Antibody Fv variants against archaeal 30S ribosomal protein S8

Target sequence: MAQFDHLASMLNHIINSKRVRKHECQFRPSNKLLVKVLEIMKDGGYIEEVKQVKDSRGGAIGIKLGKLNFCKAIKPRFNVKKENFDKYVRRYLPSRNLGIIIVSTTKGLMTHEEAIEQNLGGRLLAFCY

Starting Fv (heavy chain H: and light chain L:, each numbered sequentially): VH: QVQLVQSGAEVKKPGSSVKVSCKASGGISDSYSVSWVRQAPGQGLEYLGWIFSISGPTKYNEKFKGRVTITADKSTSTAYMELSSLRSEDTAVYYCARLDYADDEDEDDEEYWGQGTMVTVSS VL: DVVMTQSPLSLPVTLGQPASISCRSSQSLFSKYGTTELYWFQQRPGQSPRRLIYKVSKRASGVPDRFSGSGSGTDFTLKISRVEAEDVGVYYCMQDLNFPYTFGQGTKLEIK

In silico complex, binder last:
């Protein structure tokens, strides 16, 4: 079988938790990519807190939910030129002024607007709003 | 060659609902959006809403608040538009328009239109 | 809603002659991403609409080069350099910057 996609699983877990009106959730396993994605979402107010949780089963991520309507991993991870972000904003976000697309660039993970400001393209990982 | 085939014409009474289907066939993209547009007899075009694939967002024109539901079934490549609480002014040809997103940045997205579905609302 | 106003609404043209259709929007169609979201559609008699021009000036696949679009901000133009019989129909401008996306009233092109 194809390798398990932890980013997609974590974001699905988050939206499922939000739909049943939880204020917090936990995801296993913890890794640097997942934590960085959550920190970007935190900077946007979609996530209130991100904590690494140590326990006898290894690491997990504690997640305090914020003002989040929806999130999802983007598949496939489109490689997008710096001048073409509007196409994907229209595809994934409810308006040009609401939500974020998380982009993997040569300078790290950032929002699509940060990538535009830095004149960077990259691979689309996820969106939320 | 992608073709969009819509369900047949319908005659409805005021207060009822209609559900129009729009089935895509041919070389079909996995990434697409579907829009619904209507054209009353002798009139211009009016946008109802859209859906971005089964797992993506929907958007509805506020004029139709609460009366329009747009869904899609990726396994059958079929989109649906349901309009409830029908009124005589809802009499129109209803079109689906599908935008297939190109994977290649240098290629244009392709837009296809269904043949239209006449919905007549009369008492 | 963004109001799209076309001129003229009726356009009789002699075969082989140029045609020009204006479209004005009630607000700028320039996006914060550097694109201008103005589109042109053609609806031939008895047919569904089809996209001719996207983002002001880019021809859609299969559209002849006698069709061209121009403009910026709130003022846009569709030109046909030499009208052919197959060009008969109604032409619409459309914006998709601000939802709901809106169309102009249409311009009926006829051969006189």
């Amino acid at each position: 079988m194809a390798q398990f996609d932890h980013l997609a699983s974590m974001l699905n877990h988050i939206i499922n938790s939000k739909r049943v009106r939880k204020h917090e959730c936990q995801f296993r396993p913890s890794n640097k990519l997942l934590v960085k994605v959550l920190e970007i979402m935190k900077d946007g107010g979609y996530i209130e807190e991100v904590k690494q949780v140590k326990d006898s089963r290894g690491g997990a991520i504690g997640i305090k939910l914020g003002k989040l309507n929806f999130c999802k991993a983007i598949k496939p991870r489109f490689n997008v030129k710096k001048e073409n972000f509007d196409k994907y904003v229209r595809r994934y976000l409810p308006s040009r002024n609401l939500g974020i697309i998380i982009v993997s660039t040569t300078k790290g993970l950032m929002t699509h607007e940060e990538a535009i400001e830095q004149n960077l393209g990259g691979r689309l990982l996820a969106f939320c709003y | 060659q992608v073709q969009l085939v819509q369900s047949g014409a319908e005659v409805k009474k005021p207060g009822s609902s209609v559900k129009v289907s729009c089935k895509a066939s041919g070389g079909i993209s996995d990434s697409y959006s579907v829009s619904w547009v209507r054209q009353a007899p002798g009139q211009g075009l009016e946008y109802l809403g859209w859906i971005f694939s089964i797992s993506g967002p929907t958007k509805y024109n506020e004029k139709f608040k609460g009366r329009v539901t747009i869904t899609a079934d990726k396994s059958t490549s079929t989109a649906y538009m349901e309009l409830s609480s029908l009124r005589s002014e809802d009499t129109a040809v209803y079109y689906c328009a599908r935008l297939d997103y190109a994977d290649d940045e240098d290629e244009d997205d392709e837009e296809y239109w269904g043949q239209g579905t006449m919905v007549t609302v009369s008492s | 809603d963004v109001v799209m106003t076309q001129s003229p609404l009726s356009l009789p043209v002699t075969l082989g002659q140029p045609a020009s259709i204006s479209c004005r929007s009630s607000q700028s169609l320039f996006s914060k991403y550097g694109t201008t979201e103005l589109y042109w559609f053609q609806q031939r008699p008895g047919q569904s609409p089809r996209r001719l021009i996207y983002k002001v000036s880019k021809r859609a696949s299969g559209v002849p080069d006698r069709f061209s679009g121009s403009g910026s901000g709130t003022d846009f133009t569709l030109k046909i350099s030499r009208v052919e019989a197959e060009d008969v129909g109604v032409y619409y401008c459309m914006q998709d910057l601000n939802f709901p996306y809106t169309f102009g009233q249409g311009t009926k092109l006829e051969i006189k």

All structures and binding changes were computed, and none was confirmed by measurement.

1. With H:S31L and H:P57M, the predicted interaction with the target was essentially unaffected. H:Leu31 rested against target Arg91, which the serine had only grazed. H:Met57 kept the proline's contact with target Tyr129 and also reached Asn69 and Pro94. The added packing brought no net benefit, so the starting design remained the parent sequence.

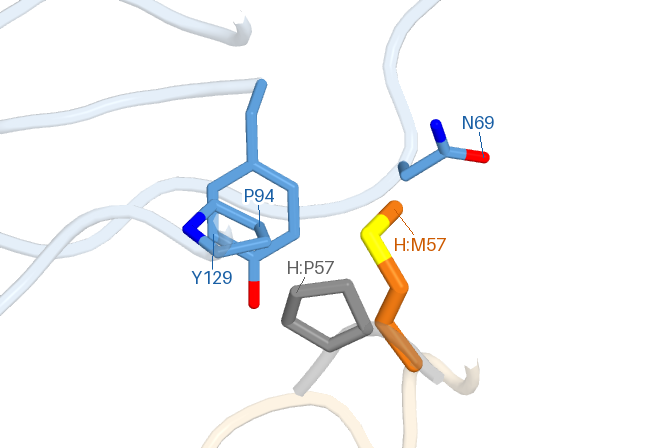
H:P57M near target Asn69, Pro94 and Tyr129, with the old binder overlaid on the new pose (old side chain gray, new orange, target residues blue). Here and below, any dashes link polar atoms that lie close in one sampled model; the text counts only contacts that most of the models share.

2. The H:F52Y and L:S31F variant was classified as strongly affinity-reducing in the prediction. H:Phe52 had lain against target Arg91 and Tyr92, while L:Ser31 had skimmed target Asp86 and Arg96. The variant could not be placed reliably, leaving the cause unresolved. Both edits were dropped.

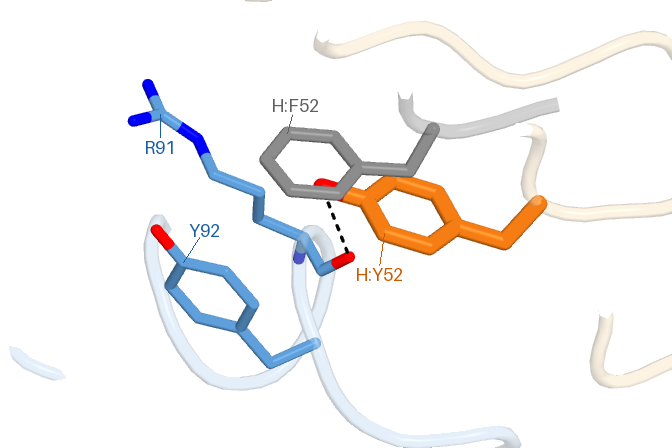
H:F52Y with target Arg91 and Tyr92.

3. H:F52R, within CDR-H2, favored predicted binding. In place of ring packing against target Arg91 and Tyr92, H:Arg52 lay along target Arg90 and hydrogen-bonded to the backbones of Arg90 and Leu93. Arginine probably suited this spot because carbonyls near the end of a helix can accept its hydrogen bonds, even amid basic side chains. H:Ile54 and H:Asp103 also gained packing. The edit entered the parent sequence.

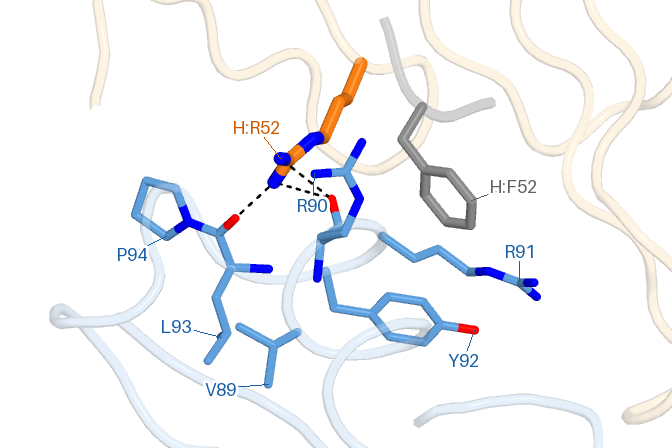
H:F52R with target residues Val89 through Pro94.

4. The bottom line on H:P57A was improved predicted binding. Both proline and alanine made only marginal contact with target Tyr129, so local contacts did not explain the gain. Elsewhere, H:Glu105 gained a hydrogen bond to the target Asn79 backbone and H:Glu107 a backbone bond to target Lys87, while some other contacts lapsed. Removing proline may have let the loops settle differently. The edit was kept.

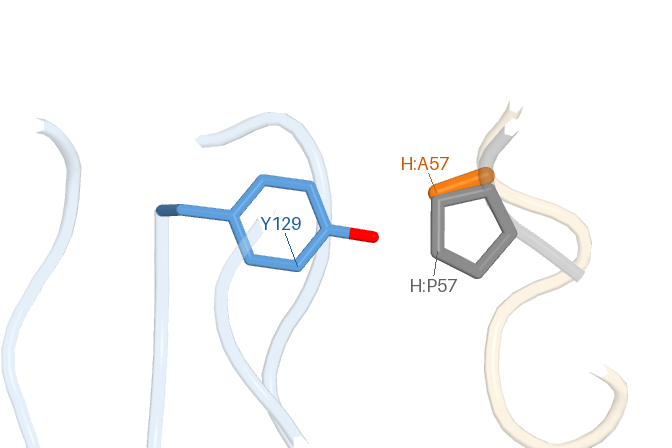
H:P57A with target Tyr129.

5. H:E105N with L:D96Q probably made no difference to binding, as modelled. H:Asn105 retained hydrogen bonds to target Asn79 and Lys87 and added one to Tyr88, but lost packing against Phe78 and Asn79. L:Gln96 replaced a salt bridge to target Arg90 with a hydrogen bond. New contacts, including a salt bridge from H:Asp106 to target Lys81, may have offset the losses. Neither edit was retained.

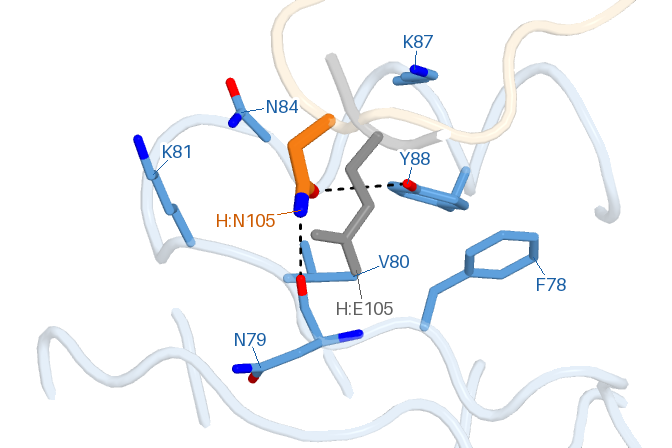
H:E105N with target Phe78, Asn79, Lys87, Tyr88 and neighbors.

6. With L:L97I in CDR-L3, the computed interaction was about the same. Isoleucine lost leucine's packing against target Arg96 but preserved the backbone hydrogen bond, suggesting that this packing contributed little. The parent sequence stood.

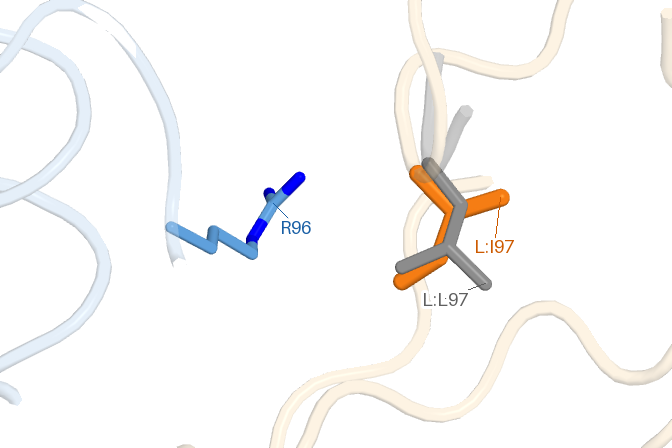
L:L97I with target Arg96.

7. H:A102S in CDR-H3 was predicted to be affinity-neutral. Serine kept the backbone hydrogen bond to target Arg91 and added one to Lys87. H:Asp103 gained a salt bridge to target Arg91 while H:Glu105 let go of target Asn79, apparently an even exchange. The edit was set aside.

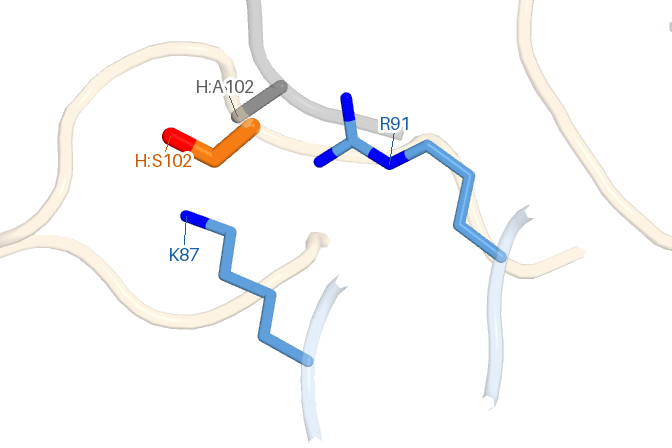
H:A102S with target Lys87 and Arg91.

8. H:R52F and H:Y101F, within the heavy-chain binding loops, disfavored predicted binding. H:Phe52 returned to packing against target Arg91 and Tyr92, giving up arginine's bonds to the target backbone. H:Phe101 contacted target Arg91 as tyrosine had. Given trial 3, the reversion was the likelier cause, although H:Y101F was not tested alone. Both were discarded.

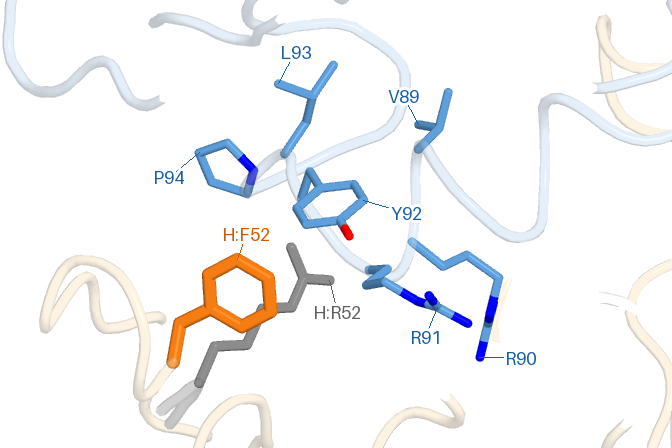
H:R52F with target residues Val89 through Pro94.

9. For H:Y101W with L:D96L, the bottom line was poorer predicted binding. The bulkier H:Trp101 lost tyrosine's packing against target Arg91 and only brushed Lys87 and Arg90. L:Leu96 kept the backbone bond to target Arg96 but could not form aspartate's salt bridge with Arg90. Either loss could have mattered, and the parent sequence was unchanged.

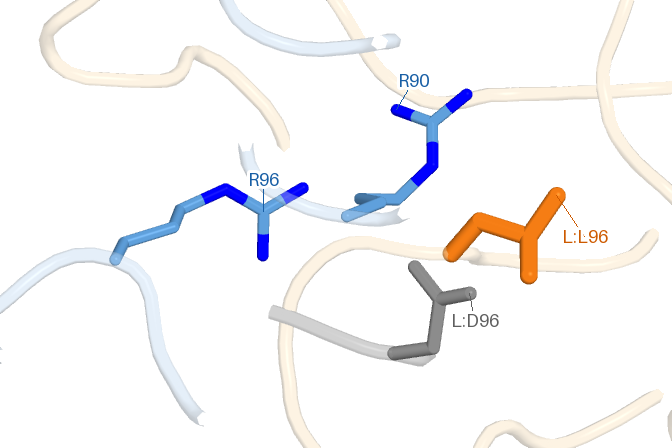
L:D96L with target Arg90 and Arg96.

10. H:K59F with H:E105S was expected to impair binding. H:Phe59 settled against target Pro94, which lysine had scarcely reached. The short H:Ser105 touched target Tyr88 but gave up glutamate's contacts with Phe78, Asn79 and Lys87, and H:Asp109 lost its salt bridge to target Arg91. These polar losses may have outweighed the new packing. Neither edit was carried forward.

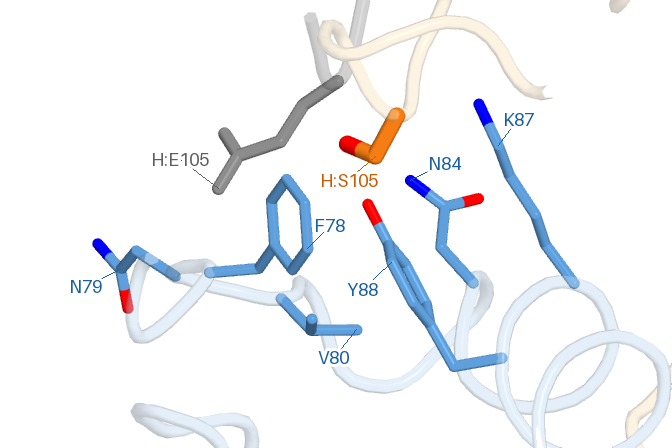
H:E105S with target Phe78, Asn79, Lys87, Tyr88 and neighbors.

11. L:Y39M in CDR-L1 left the modelled interaction largely unaffected. Tyrosine's hydrogen bond to target Arg90 gave way to a glancing contact. L:Lys55 also no longer sat close to that arginine, so reduced repulsion may have compensated. The parent sequence kept its tyrosine.

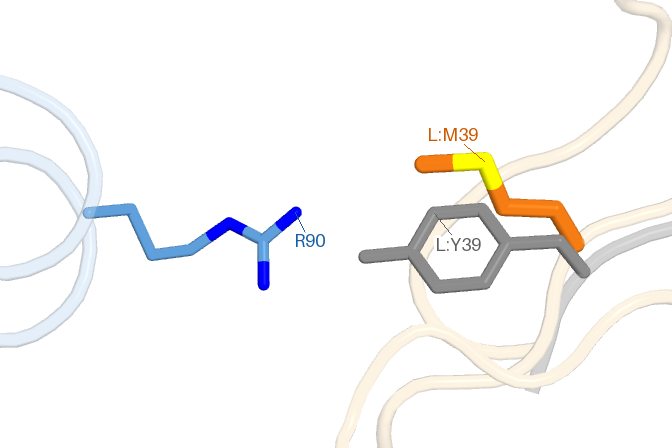
L:Y39M with target Arg90.

12. H:R52D was classified computationally as strongly affinity-reducing. Arginine had donated hydrogen bonds to the backbones of target Arg90 and Leu93, which a short carboxylate cannot do. That was a plausible cause, though no dependable bound structure emerged to support it. The edit was rejected.

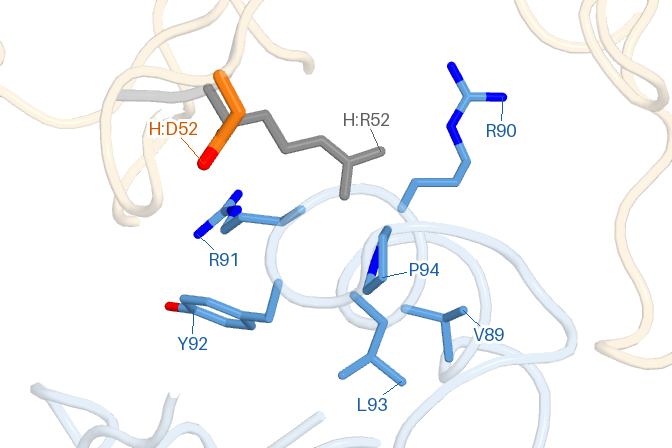
H:R52D with target residues Val89 through Pro94.

13. H:S31D and L:E37A, within CDR-H1 and CDR-L1, strongly favored predicted binding. H:Ser31 had made no lasting contact, whereas H:Asp31 formed a salt bridge with target Arg91. L:Glu37 had bridged to target Arg90 and Arg96 but also sat near the like-charged Asp86; alanine removed both the bridges and that repulsion. H:Arg52 gained a bond to the target Arg91 backbone, and H:Ile54 shifted onto target Phe70 and Lys72. Better charge matching was a likely explanation, but neither edit was isolated. Both joined the parent sequence.

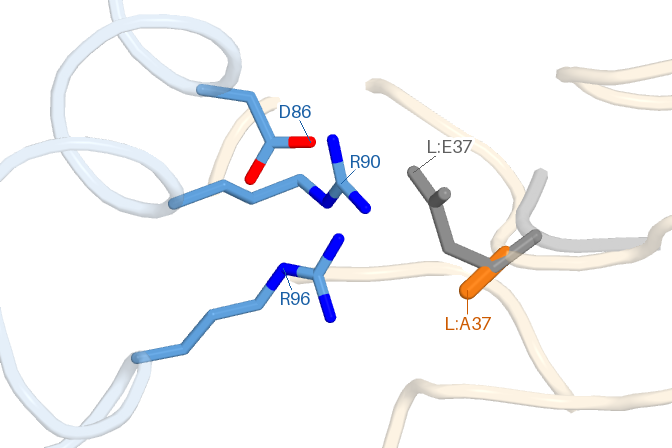
L:E37A with target Asp86, Arg90 and Arg96.

14. H:R52Y with H:E105H was predicted to impair binding severely. H:Arg52 had bonded to the backbones of target Arg90, Arg91 and Leu93, and H:Glu105 to target Lys81, Asn84 and Tyr88. The variant had no trustworthy placement, so its contacts could not be assessed. Both edits were dropped.

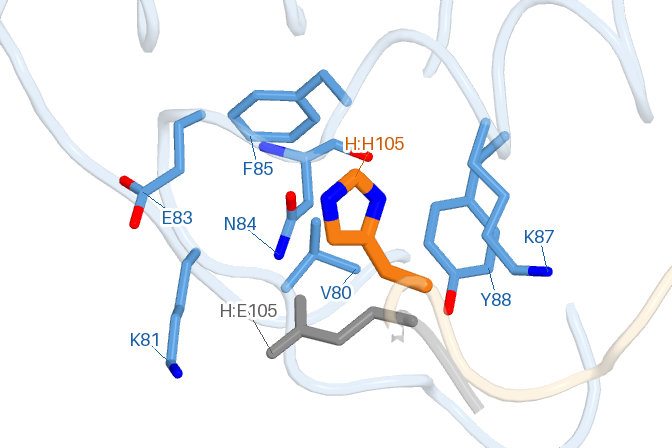
H:E105H overlaid on the earlier design's pose, with target Lys81, Asn84, Tyr88 and neighbors.

The best design came from trial 13 and carried H:S31D, H:F52R, H:P57A and L:E37A. Its predicted binding was far better than that of the start, and its interface was modelled with confidence.

Final sequence: VH: QVQLVQSGAEVKKPGSSVKVSCKASGGISDDYSVSWVRQAPGQGLEYLGWIRSISGATKYNEKFKGRVTITADKSTSTAYMELSSLRSEDTAVYYCARLDYADDEDEDDEEYWGQGTMVTVSS VL: DVVMTQSPLSLPVTLGQPASISCRSSQSLFSKYGTTALYWFQQRPGQSPRRLIYKVSKRASGVPDRFSGSGSGTDFTLKISRVEAEDVGVYYCMQDLNFPYTFGQGTKLEIK

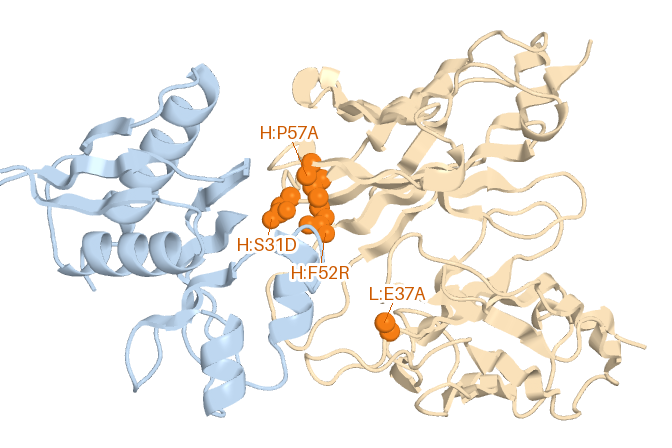
The final complex, with the target pale blue, the binder pale orange and side chains differing from the start as orange spheres.

The predictions favored arginine at H:52, donating hydrogen bonds to the target backbone where the helix ends. Around it, they favored acidic partners for the target's basic side chains: H:Asp31 and H:Asp103 for Arg91, H:Asp109 for Lys87 and Arg90, and L:Asp96 for Arg90 and Arg96. Alanine was preferred at H:57 and, together with H:Asp31, at L:37. The best model also retained H:Tyr101 against target Arg91, the polar H:Glu105 beside target Asn84, L:Lys32 paired with target Glu113, and L:Tyr33 among target Val89, His112 and Ile116.

The predictions argued against aspartate at H:52, despite the basic surroundings, and less strongly against phenylalanine. Tyrosine there, tryptophan at H:101, serine or histidine at H:105 and leucine at L:96 all appeared in poorer variants, though only alongside other edits. Larger hydrophobic side chains brought no predicted gain in the combinations tried, whereas well-placed charges and hydrogen bonds were favored.